The target is a DUF3791 domain-containing protein from Bacteroidales.

Target sequence: MLPYLVELTREERILGFVATSIETLSRRLNRPYIEVYAAMKESGALQYMVDCYEPLHTQSREYVDDSILEFIHNRNISI

Starting antibody Fv, numbered sequentially along each chain: VH: EVQLQESGAELVRPGTSVKMSCKAAGYTFTIYALGWVKQRPGHGLEWIGDIFPYSGTKNYNEKFKGKATLTADTSSSTAYMQLSSLTSEDSALYYCARLLPASPFTLEYWGQGTLVTVSA VL: DIVMTQSPASLSASVGETVTITCRASENVFKFLTWYQQKQGKSPQLLVYNSNKLAEGVPSRFSGSGSGTQFSLKINSLQPEDFGSYYCQHIVDGSYTFGTGTKLEIK

Co-folded model of the target and the binder:
Amino acid sequence: MLPYLVELTREERILGFVATSIETLSRRLNRPYIEVYAAMKESGALQYMVDCYEPLHTQSREYVDDSILEFIHNRNISI
Amino acid sequence: EVQLQESGAELVRPGTSVKMSCKAAGYTFTIYALGWVKQRPGHGLEWIGDIFPYSGTKNYNEKFKGKATLTADTSSSTAYMQLSSLTSEDSALYYCARLLPASPFTLEYWGQGTLVTVSA
Amino acid sequence: DIVMTQSPASLSASVGETVTITCRASENVFKFLTWYQQKQGKSPQLLVYNSNKLAEGVPSRFSGSGSGTQFSLKINSLQPEDFGSYYCQHIVDGSYTFGTGTKLEIK
Repeated sequence: MLPYLVELTREERILGFVATSIETLSRRLNRPYIEVYAAMKESGALQYMVDCYEPLHTQSREYVDDSILEFIHNRNISI
Repeated sequence: EVQLQESGAELVRPGTSVKMSCKAAGYTFTIYALGWVKQRPGHGLEWIGDIFPYSGTKNYNEKFKGKATLTADTSSSTAYMQLSSLTSEDSALYYCARLLPASPFTLEYWGQGTLVTVSA
Repeated sequence: DIVMTQSPASLSASVGETVTITCRASENVFKFLTWYQQKQGKSPQLLVYNSNKLAEGVPSRFSGSGSGTQFSLKINSLQPEDFGSYYCQHIVDGSYTFGTGTKLEIK
């Protein structure tokens, strides 16, 4: 058995994408992870990232973070 | 009401540059990305790139890197595109458009277009 | 680059008819297919995004369907304002290639 030759599922890739984005936004905004996560959840940005994973994940980190912030701010959530 | 007013037609010579503008009204300029599209008769539509006005973050189609430069001025709610080293291949109608926040790279509201004619 | 091919290239139809325009992608674009309408001498307008979601203000006689590499735009009961050109676009990779276009003309 070769357990280390497992291809990641779409769900596993999305989880990594979301986690990285929370981390980078936390640093960019100088905010705790929990506050960034709460804003992303409340605005629907988490679902946006899930639904639009394919076109988003290939973009630069800066572009992805701007896209998430744009989404949040269009829902009038301050962060 | 969302409005994007593009600058007027340009007649320019090969090897020069041109800078066109897209003035936004009726919405908060800084919380929407703006995209640019090229349309040539018989060649359809081509994505050029887009910009987030607040941060200045840009995304270019690889074909237009080195050709197009996107900028934005938040104080005047105006986005700009400069085309460099013009050739006859750059003669086209150029649109700016505001992206739909709910779906990336989706162009919701379009300007009327800027016609660029490159003539020897 | 992902090549987007539309069929038919042109189509003649009468007011009140139902038409279907198709778009084929050379590679999987999942659901990420957009439809635009461009009336003669006007800017393009967004009709459908994410394969089947109508843009705000678009009449319900328009509907989109498909996923992967095969997509359709259906227009029920054509109206005079529906004549013009229709373009699909994928948004999956960095090229965001538009389809070749379908011209819908009045019969």

All structures and binding outcomes here are computed predictions, with no assay behind them.

## Mutant 1: light 32 and 92

With light F to M at position 32 and V to E at position 92, the binder is predicted to fall far below its parent, the starting design. Light F32 rests against target D51, C52, E54 and P55, while light V92 has no steady partner. The mutant cannot be placed reliably, so contacts offer no explanation.

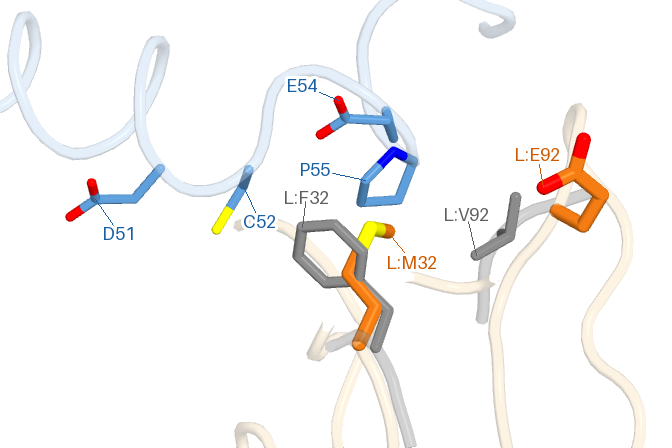
Light F to M at 32 and V to E at 92, overlaid on the parent's pose near target D51, C52, E54 and P55, with old side chains gray, new ones orange and the target blue. Throughout, dashed lines are the polar contacts of just the one model drawn; only those that persist from model to model count as bonds in the text.

## Mutant 2: heavy 58 and 104

For heavy K to Y at position 58 and P to W at position 104, the computed verdict is strongly detrimental. Heavy K58 has no lasting contact, but heavy P104 nestles among target Y48, C52, P55 and L56. Tryptophan may be too bulky there, though the mutant's pose is too uncertain to tell.

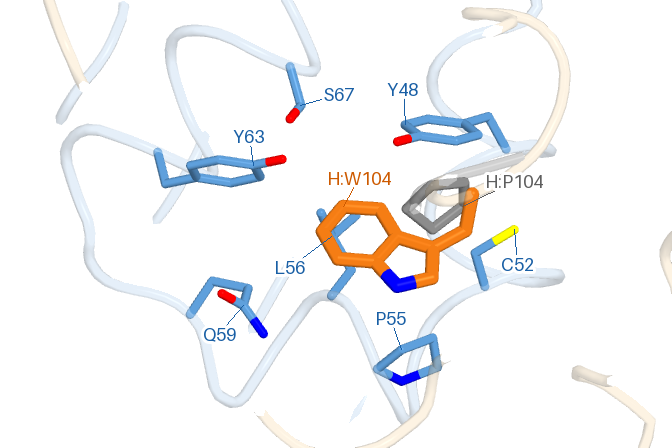
Heavy P to W at 104, near target Y48, C52, P55 and L56.

## Mutant 3: heavy 57 and 103

Heavy T to P at position 57 plus S to T at position 103 gives a binder predicted to be much looser. Heavy T57 touches target E62 and Y63 and hydrogen-bonds to D66; heavy S103 only grazes target Y48. No trustworthy pose emerges, but proline has neither a hydroxyl nor a backbone NH to donate that bond.

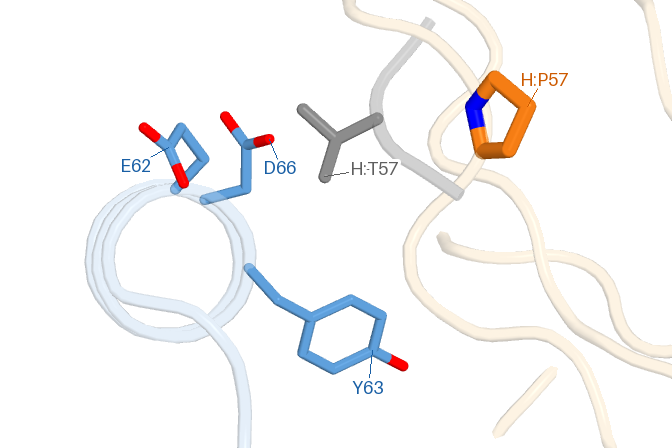
Heavy T to P at 57, overlaid on the parent's pose near target E62, Y63 and D66.

## Mutant 4: heavy 52, light 30

After heavy F to N at position 52 and light F to D at position 30, modelled binding drops. Heavy F52 spans target Y63, D66, S67 and E70, whereas the shorter asparagine reaches only D66. Light D30 swaps a ring lying against target E54 for a negative charge that probably repels it. Heavy D50 also loses target Y63, and heavy F105 loses target P55.

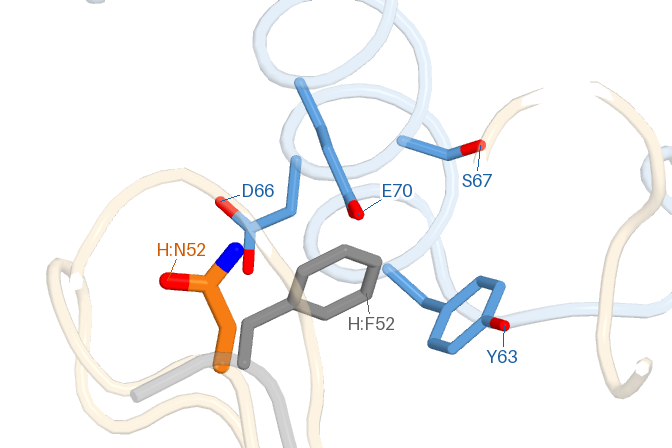
Heavy F to N at 52, near target Y63, D66, S67 and E70.

## Mutant 5: heavy 32, light 32

The expected effect on affinity of heavy Y to N at position 32 and light F to L at position 32 is beneficial. Heavy N32 keeps the hydrogen bond to target N74 without the ring's packing. Light L32 holds target C52 and P55 but releases D51 and E54, and light I91 slips back from target P55. These shrinking contacts do not explain the gain. Both mutations enter the parent.

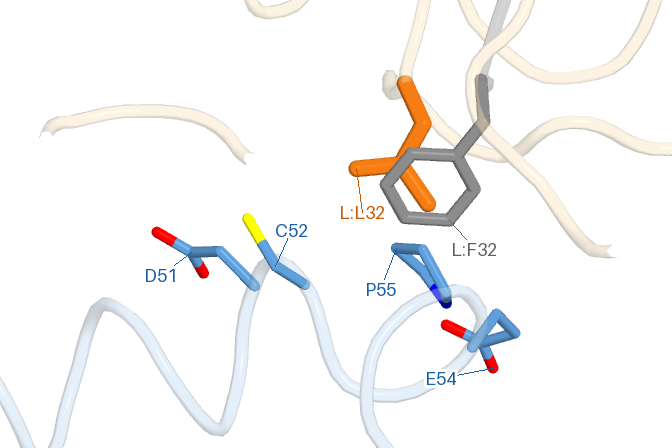
Light F to L at 32, near target D51, C52, E54 and P55.

## Mutant 6: heavy 52, light 32

Carrying heavy F to Y at position 52 and light L to P at position 32, the binder badly underperforms the parent in the model. Its placement is unresolved. The added hydroxyl might crowd the target helix around D66 and S67, or proline might distort the light loop facing target C52 and P55.

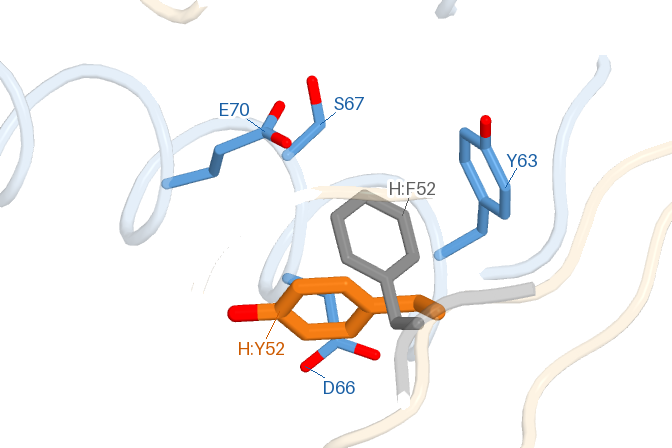
Heavy F to Y at 52, overlaid on the parent's pose near target Y63, D66, S67 and E70.

## Mutant 7: heavy 50, light 91

Heavy D to R at position 50 with light I to S at position 91 is predicted to be very harmful. In the parent, heavy D50 hydrogen-bonds to target Y63 and light I91 just brushes target P55. A long arginine may not fit beside that tyrosine, but there is no dependable pose to check.

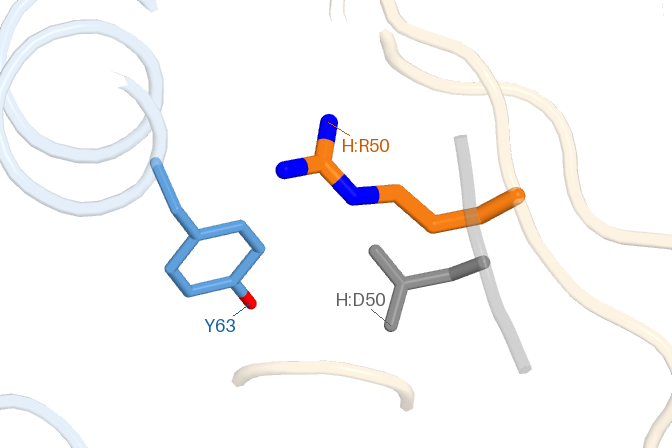
Heavy D to R at 50, near target Y63.

## Mutant 8: heavy 32, light 91

With heavy N to S at position 32 and light I to V at position 91, binding is likely far weaker, per the model. Heavy S32 merely skims target E70 and N74, perhaps too short for asparagine's hydrogen bond to N74. Light 91 stays marginal at target P55, and new contact between heavy I31 and target N74 does not compensate.

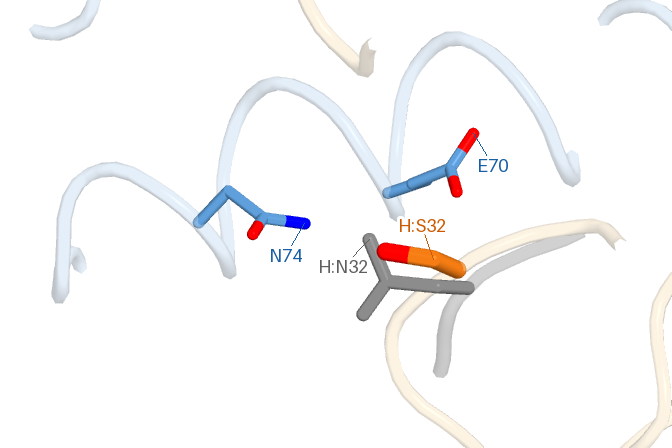
Heavy N to S at 32, near target E70 and N74.

## Mutant 9: heavy 32 and 52

Make heavy N to I at position 32 and F to W at position 52, and predicted binding falls steeply. The model cannot settle on a pose. Isoleucine's side chain cannot hydrogen-bond to target N74, and tryptophan may overfill the space along target Y63 to E70.

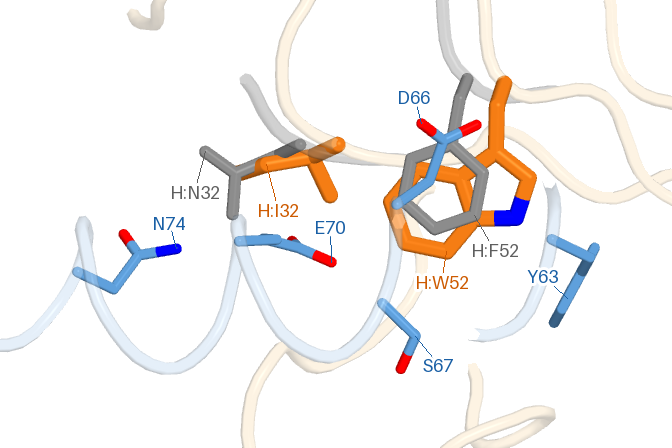
Heavy N to I at 32 and F to W at 52, near target Y63, D66, S67, E70 and N74.

## Mutant 10: heavy 31 and 52

Heavy I to L at position 31 and F to K at position 52 are expected to improve affinity. Heavy K52 covers the same target residues as phenylalanine, adding a hydrogen bond to S67 and a salt bridge with E70. A long stem with a positive tip plausibly suits this acidic helix.

Heavy L31 trades isoleucine's contact with target E70 and H73 for a backbone hydrogen bond to N74. Heavy S55 gains target E62, while heavy N32 and A33 lose their hydrogen bonds and heavy T57 leaves target Y63. Both mutations carry forward.

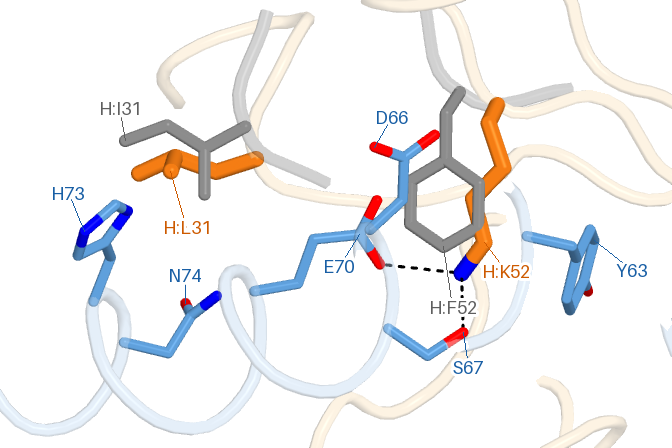
Heavy I to L at 31 and F to K at 52, near target Y63, S67, E70, H73 and N74.

## Mutant 11: heavy 57 and 105

The binder with heavy T to E at position 57 and F to Y at position 105 is predicted to trail the parent by far. Heavy E57 gains a hydrogen bond to target S60, and heavy Y105 keeps its packing while adding one to target Q59. However, heavy E57 sits close to target E62, and repulsion may outweigh both gains.

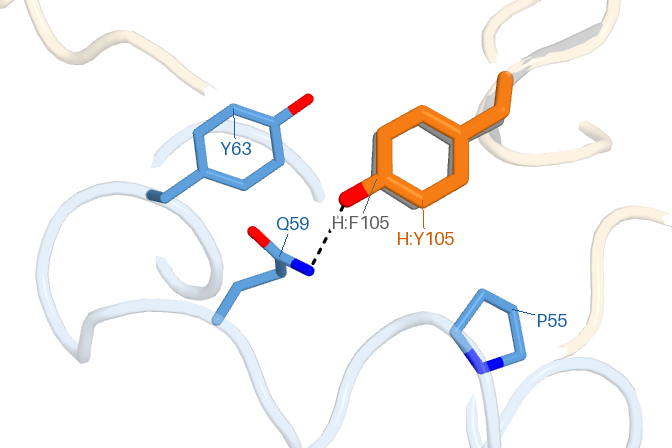
Heavy F to Y at 105, near target P55, Q59 and Y63.

## Mutant 12: heavy 55, light 30

For heavy S to L at position 55 and light F to L at position 30, the computed result is a large loss. Heavy 55 gives up its hydrogen bond to target D66 and its contact with E62. Light 30 keeps target E54 but loses R10. Extra packing elsewhere against target Y63 and P55 apparently cannot replace these interactions.

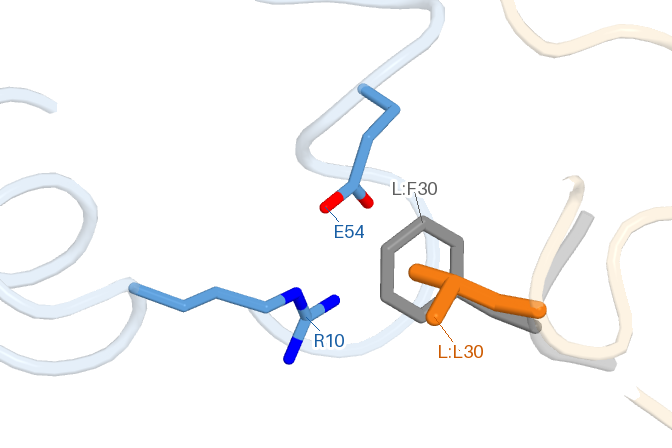
Light F to L at 30, near target R10 and E54.

## Mutant 13: heavy 50 and 101

Heavy D to N at position 50 and P to Y at position 101 yield a binder predicted to be tighter. Proline touches only target N74, whereas heavy Y101 spreads across target F71, N74 and R75. Heavy N50 keeps the hydrogen bond to target Y63, and heavy N59 gains one to target Q59. Wider coverage and one less negative charge near an acidic surface may both help. This becomes the parent.

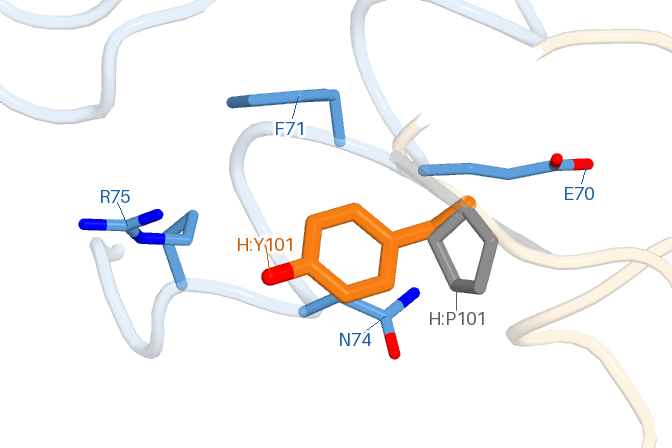
Heavy P to Y at 101, near target E70, F71, N74 and R75.

## Mutant 14: heavy 52 and 101

With heavy K to L at position 52 and Y to H at position 101, modelled binding drops sharply. Heavy L52 retains only target Y63 and D66, forfeiting the hydrogen bond and salt bridge. Heavy H101 hydrogen-bonds to target R75 but no longer reaches F71. Either loss could matter, despite heavy T57 gaining a hydrogen bond to target E62.

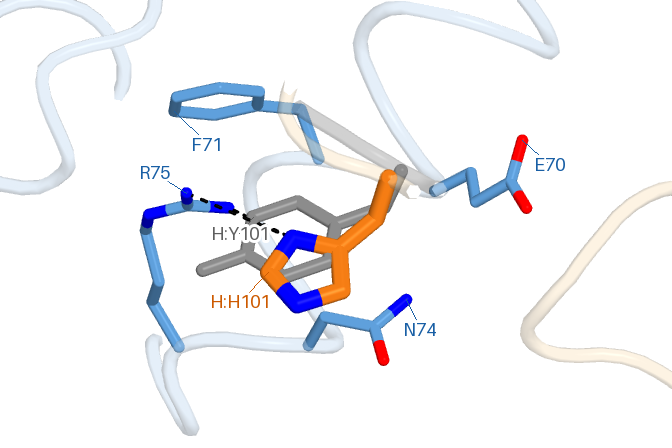
Heavy Y to H at 101, near target E70, F71, N74 and R75.

## Mutant 15: heavy 31 and 50

Heavy L to I at position 31 and N to A at position 50 have little expected effect on affinity. Their hydrogen bonds to target N74 and Y63 disappear, but heavy N32 forms one to target E70, heavy Y101 also reaches E70, and heavy T57 regains target Y63. These changes may cancel out. The parent stays.

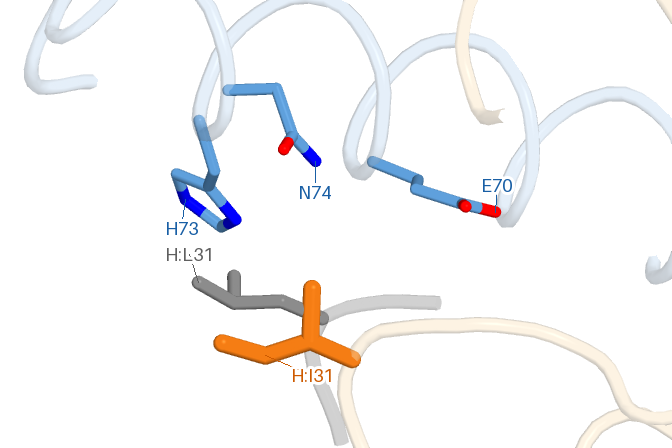
Heavy L to I at 31, near target E70, H73 and N74.

## Mutant 16: heavy 103 and 105

Bearing heavy S to V at position 103 and F to W at position 105, the binder is predicted to perform far below the parent. Heavy 103 remains at the fringe of target Y48 and C52. Heavy W105 keeps target Q59 and Y63 but loses P55, and light F30 loses target R10, suggesting that the larger ring may shift the fit.

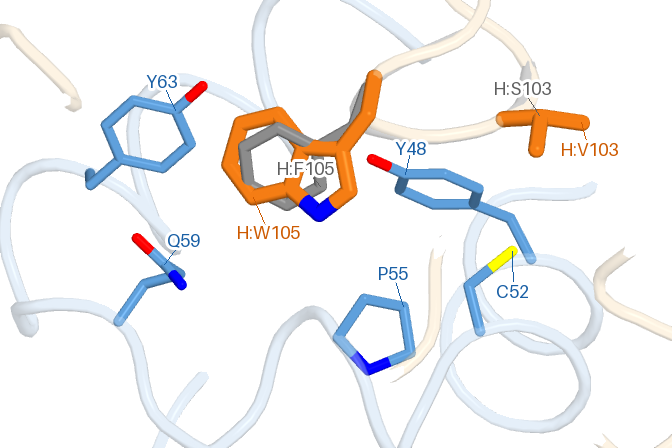
Heavy S to V at 103 and F to W at 105, near target Y48, C52, P55, Q59 and Y63.

## What this target wants

Mutant 13 is the best design, predicted to bind far better than the start. It carries heavy L31, N32, N50, K52 and Y101, plus light L32.

Final sequence: VH: EVQLQESGAELVRPGTSVKMSCKAAGYTFTLNALGWVKQRPGHGLEWIGNIKPYSGTKNYNEKFKGKATLTADTSSSTAYMQLSSLTSEDSALYYCARLLYASPFTLEYWGQGTLVTVSA VL: DIVMTQSPASLSASVGETVTITCRASENVFKLLTWYQQKQGKSPQLLVYNSNKLAEGVPSRFSGSGSGTQFSLKINSLQPEDFGSYYCQHIVDGSYTFGTGTKLEIK

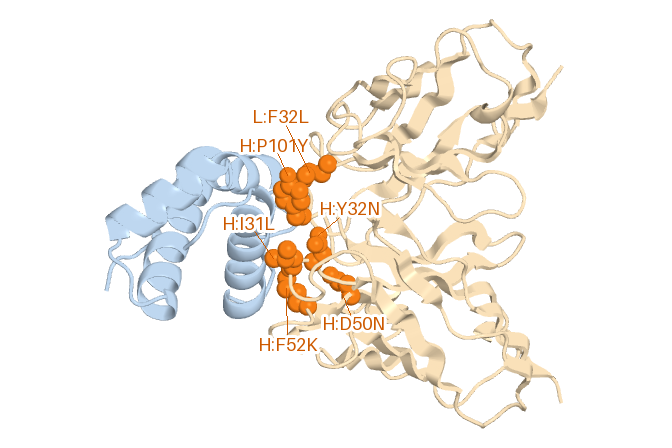
The final complex, with the target pale blue, the binder pale orange and side chains differing from the start as orange spheres.

Every mutant pairs two mutations, so individual preferences are inferences. Along the target's acidic helix, the predictions favor a long, positive side chain at heavy 52 to meet S67 and E70, and small hydroxyl residues at heavy 55 and 57 beside D66 and E62. Tyrosine at heavy 101 suits target F71, N74 and R75.

Around target C52 and P55, they favor nonpolar residues: heavy P104 and light L32, flanked by heavy F105 and light F30. Heavy N59 and light Y96 supply hydrogen bonds to target Q59. Heavy 31 and 50 look more forgiving, at least toward isoleucine and alanine together.

The predictions argue against negative charges beside target E54 or E62, tryptophan at heavy 52, 104 or 105, proline at heavy 57 or light 32, arginine at heavy 50, and serine or isoleucine at heavy 32.